Mutating a minibinder against PhnH

This site on PhnH, a protein of the bacterial phosphonate C-P lyase system, poses a mixed chemical problem: a binder has to cover nonpolar side chains on helices and strands while accommodating the acids, arginines and exposed loop backbone around them. All structures and effects described here come from computational prediction, and none is measured.

Target sequence: MAVPLMSPQEERNHVTFTALMRALSHPGREQRLPDTGLAAFVAIGDALVDLETSYYTPHDALAAALVRTGARFLSPLQARYQFYPQLHDQHLDHLRVAPTGDYVAPEDSATLVVGCVIGSGPAVELRGPGIRSAIEVRIDGLPAAFWSLRAGTLRYPLGWDVFLVAGDRVIGLPRTTRVEMIE

Starting 65-residue binder: GLSEEEKKKLDKLLIEAIKPDFKSDDNGYYKKAEKLLDEILAYAKTPDVRRMIFRQYLRIRYLNF

Modelled complex:
Amino acid sequence: MAVPLMSPQEERNHVTFTALMRALSHPGREQRLPDTGLAAFVAIGDALVDLETSYYTPHDALAAALVRTGARFLSPLQARYQFYPQLHDQHLDHLRVAPTGDYVAPEDSATLVVGCVIGSGPAVELRGPGIRSAIEVRIDGLPAAFWSLRAGTLRYPLGWDVFLVAGDRVIGLPRTTRVEMIE
Amino acid sequence: GLSEEEKKKLDKLLIEAIKPDFKSDDNGYYKKAEKLLDEILAYAKTPDVRRMIFRQYLRIRYLNF
Repeated sequence: MAVPLMSPQEERNHVTFTALMRALSHPGREQRLPDTGLAAFVAIGDALVDLETSYYTPHDALAAALVRTGARFLSPLQARYQFYPQLHDQHLDHLRVAPTGDYVAPEDSATLVVGCVIGSGPAVELRGPGIRSAIEVRIDGLPAAFWSLRAGTLRYPLGWDVFLVAGDRVIGLPRTTRVEMIE
Repeated sequence: GLSEEEKKKLDKLLIEAIKPDFKSDDNGYYKKAEKLLDEILAYAKTPDVRRMIFRQYLRIRYLNF
């Protein structure tokens, strides 16, 4: 029996998924997405979200675009995939209540897809699994309290994971990555 | 879907992909991890398998560290 050929859309989903898995596997290392801007968020949704899961986004056009995944649109308290093409101060309350999993199933947690600027702004040093020693990156476009909120929310193995997206570039920030602000 | 044998192989690959290799230099560390990841990603051709891989990756990563 021959293996079914992927449709053009599924091939694009596979390319997007590959970039995301590499980004999580090697936190801080930039990966290229086949799409840019808002289209990158749609493509990430197409790669990760389906009828067996749920999503939230405050961005109306993105929410409409992701209906095609068949997933349930849920509140930030429940949604397993949450998309913030721009993360505003008011959204920090959403991140505070987002699913963090439990000790039996830490994977039953939120995955956050957050727009930012990569390559300018504040510098952070990243350490942890998937990083041989340390990597320095510059991330801008996030609320000032984002980093402290993340640090205060994580209770290993509980937490949520982040994809930071800038244009057609993505960096993974799994809960295990230690972040230090560089002054 | 995947057969039971494929799921078992995939789990083994995922465990190896997240395992630290503190004897390798930077190039060796990333080359080995990327080879294993490419082997895992060869299975990721449908939404249900992508979801399974993603969830299993997180589970293995966070229950083993």

Each design mutates the incumbent, the best binder so far, which at first is the starting sequence. Residues belong to the binder unless marked as the target's.

Design 1. A quick pass on L37T's position and two others, L37->T/T46->V/Y62->F, predicts much weaker binding. In helix 3, F62 keeps most of the tyrosine's packing but loses its hydrogen bond to target D161. T37 in helix 2 only grazes target R22, where leucine packed, and loop residue V46 makes no lasting contact. The cost cannot be assigned to one mutation.

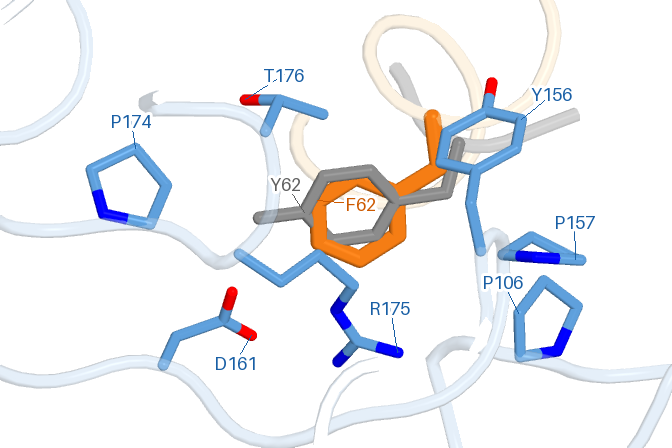
Y62->F beside target P106, D161 and R175, with the old side chain gray, the new one orange and target residues blue. Each close-up shows one of several predicted models, with close polar atoms joined by dashes; the description keeps to bonds found in a majority of the models.

Design 2. The binder bearing A44->L/R55->M/Y62->S underperforms the incumbent in prediction. L44 adds loop contact with target H14, but M55 in helix 3 gives up salt bridges to target E107 and D108. S62 hydrogen-bonds to target R175 while losing target D161 and T176. These losses plausibly outweigh the gains.

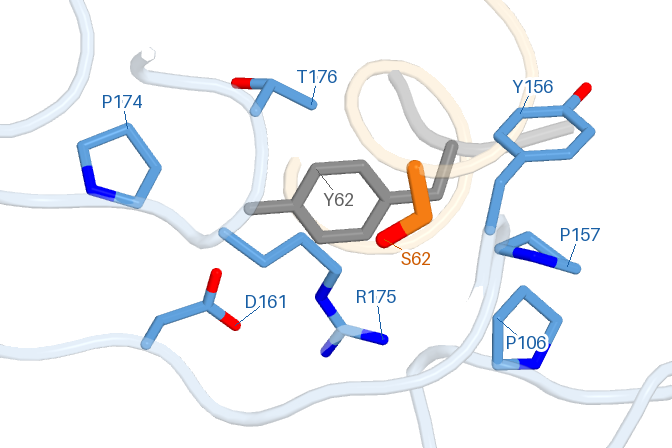
Y62->S with target P106, D161, R175 and T176.

Design 3. Relative to the incumbent, D25->G/R61->Q/Y62->A leaves predicted complex formation about the same, and is not kept. A62 loses the hydrogen bonds to target D161 and Y156, while Q61 trades bonds to the target backbone for one to target T176. Loop position 25 stays peripheral. New contacts from I18 and Y30 may compensate, so the tyrosine appears dispensable in this combination.

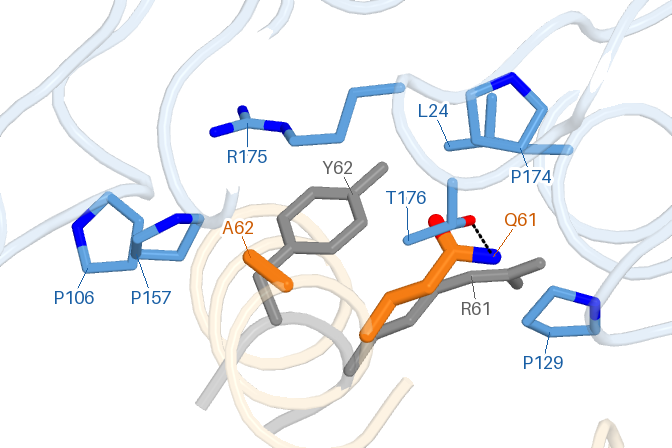
Y62->A/R61->Q among target L24, P106, P129, R175 and T176.

Design 4. When D26->Y/Y57->L is introduced, modelled binding is greatly weakened. Loop residue Y26 still lies against target R132 but cannot form a salt bridge. L57 in helix 3 still covers target M21 and L24 but has no hydroxyl for target S25. Both keep their packing and lose a polar interaction, and either loss could matter.

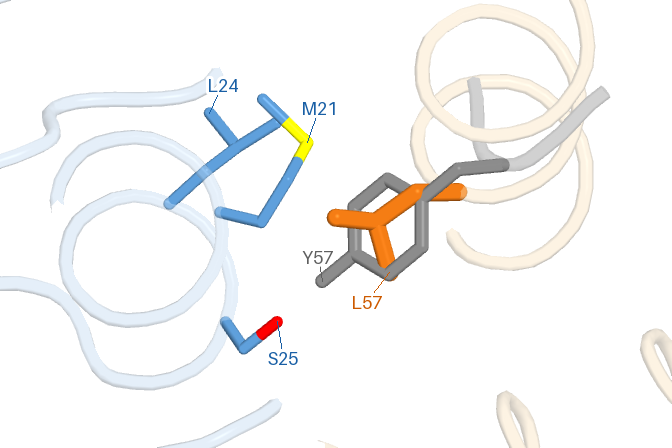
Y57->L beside target M21, L24 and S25.

Design 5. For D25->L/R61->Y, the predicted outcome is a loss of affinity. Y61 keeps the hydrogen bond to the backbone of target P129 but drops the one to target L24. L25 only skims the target, and its neighbours S24 and D26 let go of target R132, which may account for part of the loss.

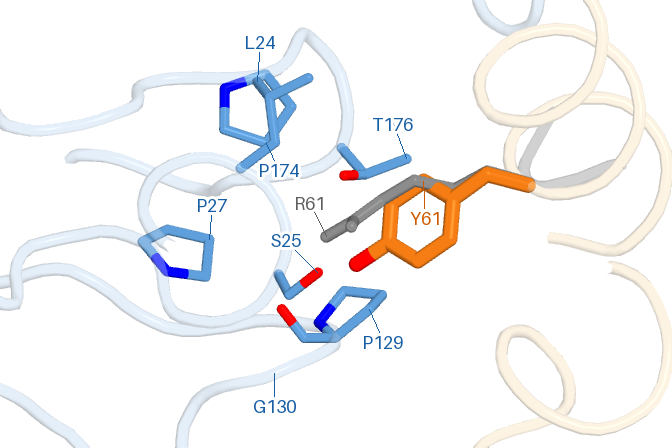
R61->Y with target L24, P129, P174 and T176.

Design 6. On a quick pass, S24->L/E34->D/F54->L looks neutral for predicted binding, so the incumbent stays. L24 keeps a backbone hydrogen bond to target R132. D34 in helix 2 retains the salt bridge to target R22 and adds a bond to target H26. That may offset the smaller L54 in helix 3, which no longer reaches target F17, Y81, T111 or F163.

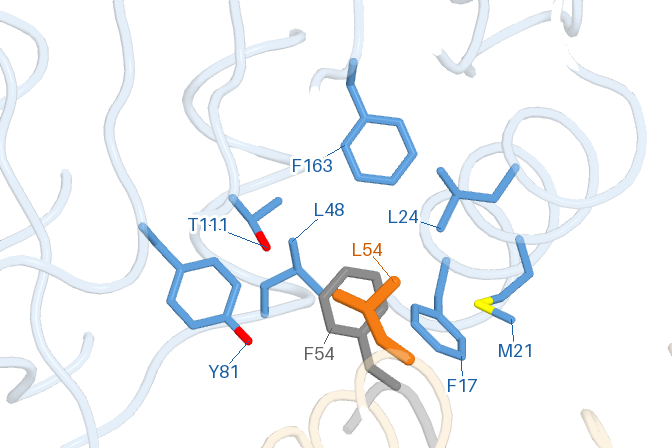
F54->L among target F17, M21, L24, Y81 and F163.

Design 7. The binder bearing R55->K/Y62->D/F65->M is predicted to underperform the incumbent. Although still positive, K55 does not reproduce arginine's salt bridges to target E107 and D108, perhaps for lack of reach. D62 pairs with target R175 but loses target D161. At the C terminus, M65 keeps target Y156 and adds target P129.

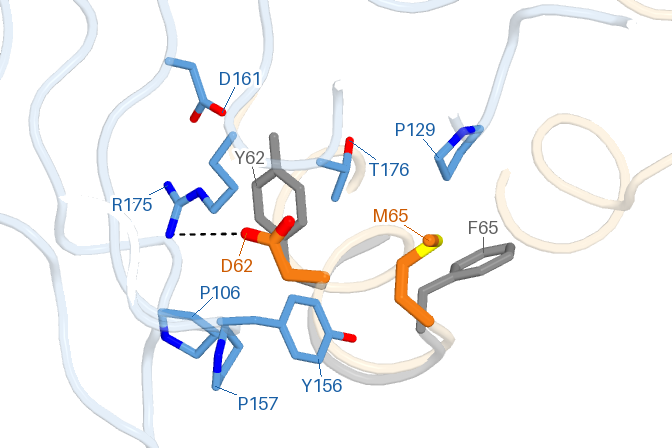
Y62->D/F65->M with target P129, Y156, D161 and R175.

Design 8. Relative to the incumbent, D21->N/N27->D/R61->L is predicted to favor complex formation. Where D21 in helix 1 had no stable contact, N21 hydrogen-bonds to target S25 and G130 and rests against target P129. Unlike aspartate, its amide can donate a hydrogen bond to a backbone carbonyl. Loop residue D27 takes over from D26 the salt bridge to target R132, and L61 exchanges hydrogen bonds for packing against target P129 and T176. No single mutation is isolated, and all three carry forward in the new incumbent.

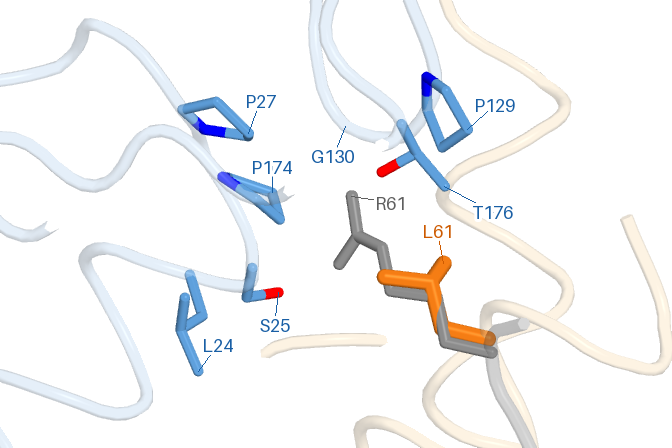
R61->L beside target L24, P129, P174 and T176.

Design 9. When N21->K/L58->I enters the new incumbent, computed binding is weakened. K21 still bonds to the backbone of target S25 but loses the bonds to that serine's side chain and to target G130. I58 in helix 3 gains contact with target E107. A short amide may fit position 21 better than a long cation.

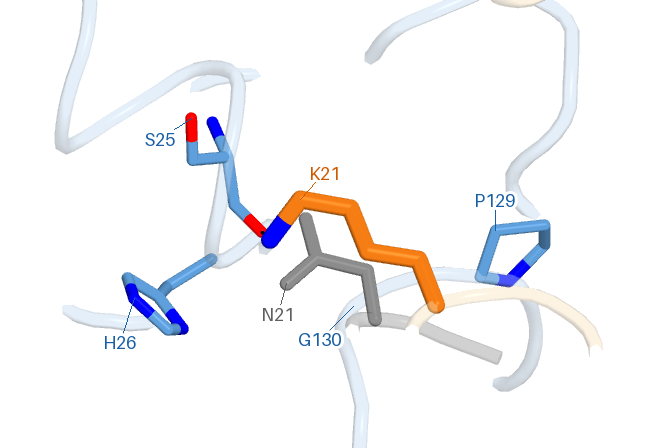
N21->K with target S25, H26, P129 and G130.

Design 10. For D25->F/Y30->W/I53->A, the prediction is a large loss of affinity. W30 in helix 2 loses tyrosine's hydrogen bonds to the backbone of target I131 and R132, and A53 in helix 3 scarcely reaches target F17. New packing of F25 against target G130 and R132 apparently does not compensate.

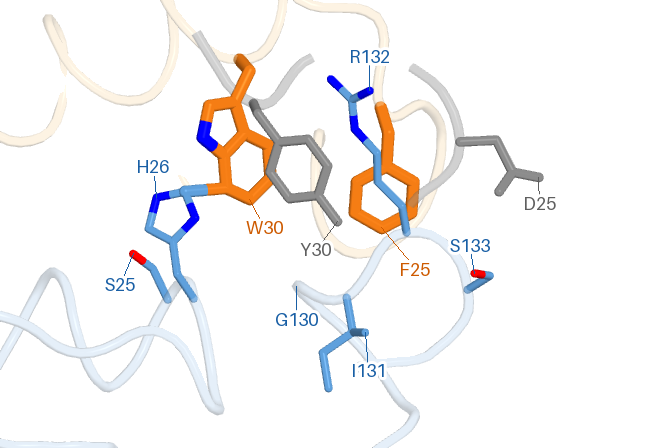
Y30->W/D25->F with target H26, G130, I131 and R132.

Design 11. A quick pass on D25->L/R50->F predicts weaker binding. F50 in helix 3 still meets target F17, but forfeits the salt bridge to target E10 and the hydrogen bond to the backbone of target A47. Arginine probably suits this spot by offering both a nonpolar stem and a polar tip. L25 gains contacts while S24 and Y30 lose some, so it may share the cost.

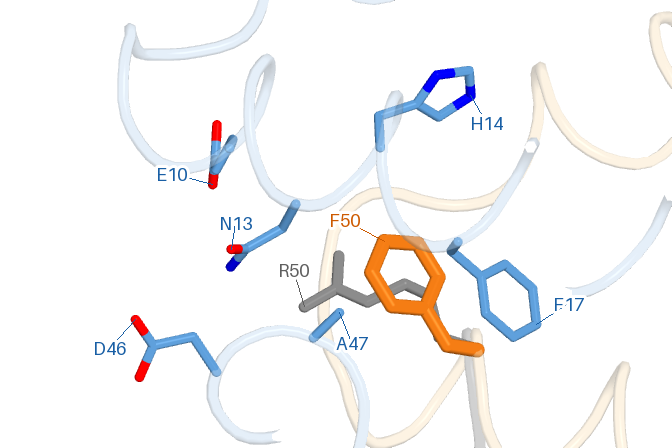
R50->F beside target E10, F17 and A47.

Design 12. The binder bearing F22->W/Y62->E/L63->H falls far below the incumbent in prediction. E62 pairs with target R175 but sits near target E107 and D161, where repulsion is likely. W22 in helix 1 spreads onto target G130 as N21 loses its hold there, suggesting crowding. H63 rests against target P106.

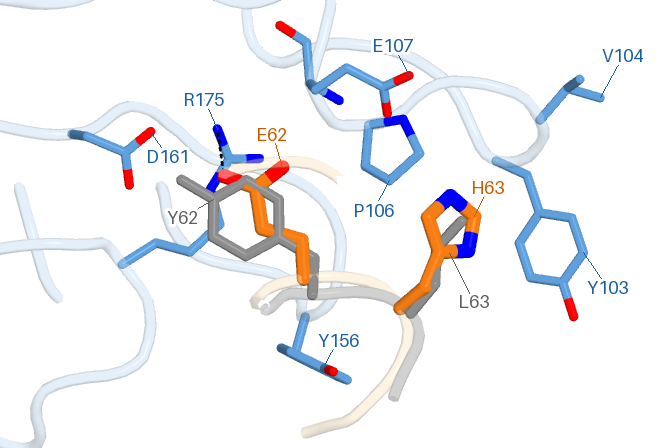
Y62->E/L63->H among target P106, E107, D161 and R175.

Design 13. Relative to the incumbent, S24->D/F65->L is expected to disfavor complex formation. D24 bonds to target R132 through its own backbone, but loses serine's bonds to the backbone of target I131 and R132. L65 keeps target P129 and gives up target Y156 and T176, which the broader ring covered.

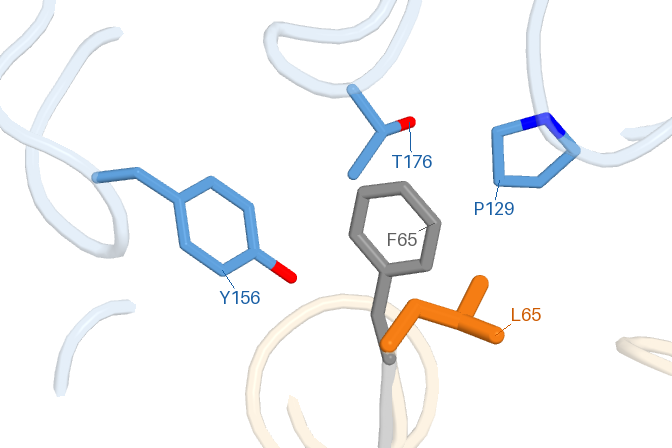
F65->L with target P129, Y156 and T176.

Design 14. When K45->Q/I53->S/F65->M is introduced, predicted binding is greatly weakened. Small, polar S53 leaves target F17, and neighbouring F54 loses target Y81. Loop residue Q45 keeps target M6 but not target P4, while M65 retains the phenylalanine's partners. Position 53 is the likeliest cause, though it is not isolated.

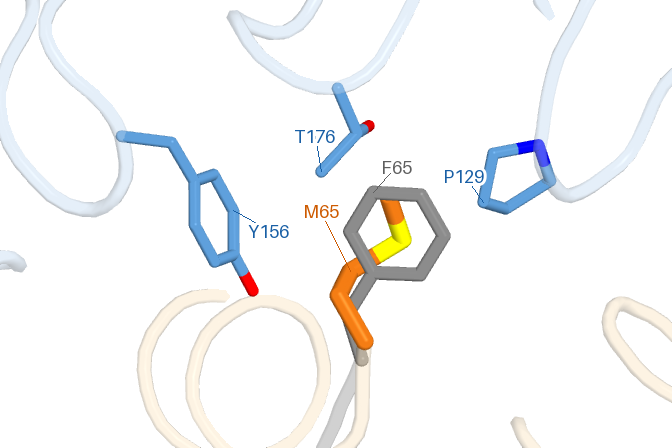
F65->M with target P129, Y156 and T176.

Design 15. For I53->Y/R55->Y, the predicted outcome is a large loss of affinity. Despite its size, Y53 only brushes target F17, suggesting that shape matters more than bulk. Y55 gains a hydrogen bond to target Y81 but loses the salt bridges to target E107 and D108. Farther away, N21 releases target P129 and G130.

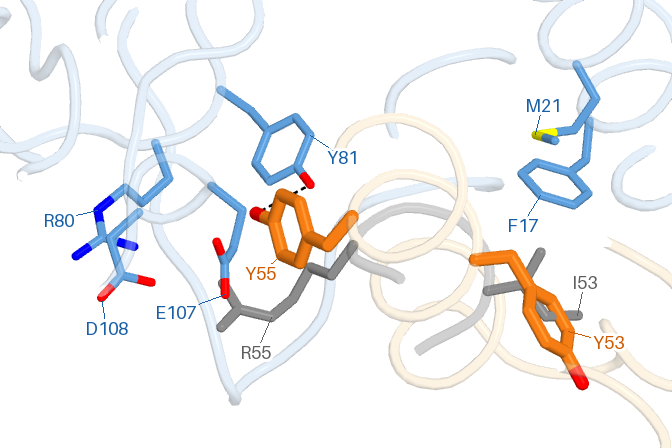
R55->Y/I53->Y with target F17, Y81, E107 and D108.

Design 16. A quick pass on K31->E/A42->E predicts stronger binding, and both mutations are kept. Neither helix 2 position holds a target contact before or after. Y29 engages target G130 and R132, while S24 and Y30 lose contacts with the same loop. The contacts do not clearly explain the gain.

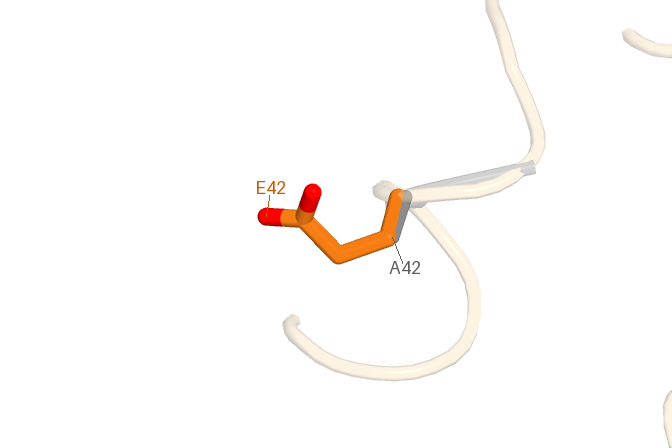
A42->E, with no target residue close enough to be drawn.

The best binder overall is design 16, which carries D21->N/N27->D/K31->E/A42->E/R61->L. It is predicted to bind far better than the start, with a confidently modelled interface.

Final sequence: GLSEEEKKKLDKLLIEAIKPNFKSDDDGYYEKAEKLLDEILEYAKTPDVRRMIFRQYLRILYLNF

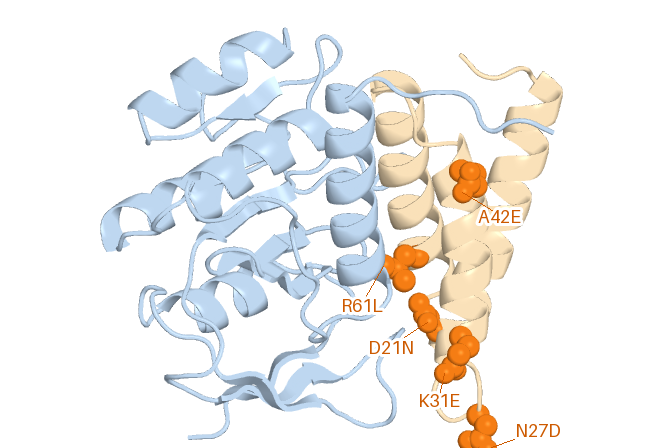
The whole final complex, with the target pale blue, the binder pale orange and side chains that differ from the start as orange spheres.

The predictions favor a nonpolar centre, with L41, I53, F54 and Y57 covering the patch around target F17, M21 and L24. Isoleucine looks well suited to position 53: every design replacing it fares far worse, although each carries other mutations. Around this centre, they favor arginines at 50 and 55 facing acidic parts of the target, and acids at 34 and 38 facing target R22. The target loop from P129 to R132 is best met by an amide at 21, an acid at 27 and leucine at 61, supported as a set. Aromatic Y62 and F65 cover the region around target Y156, though alanine at 62, like leucine at 54, is tolerated in one combination. The predictions discourage acids at 62, small or bulky aromatic residues at 53, and combinations that strip the salt bridges to target R132 or to target E107 and D108.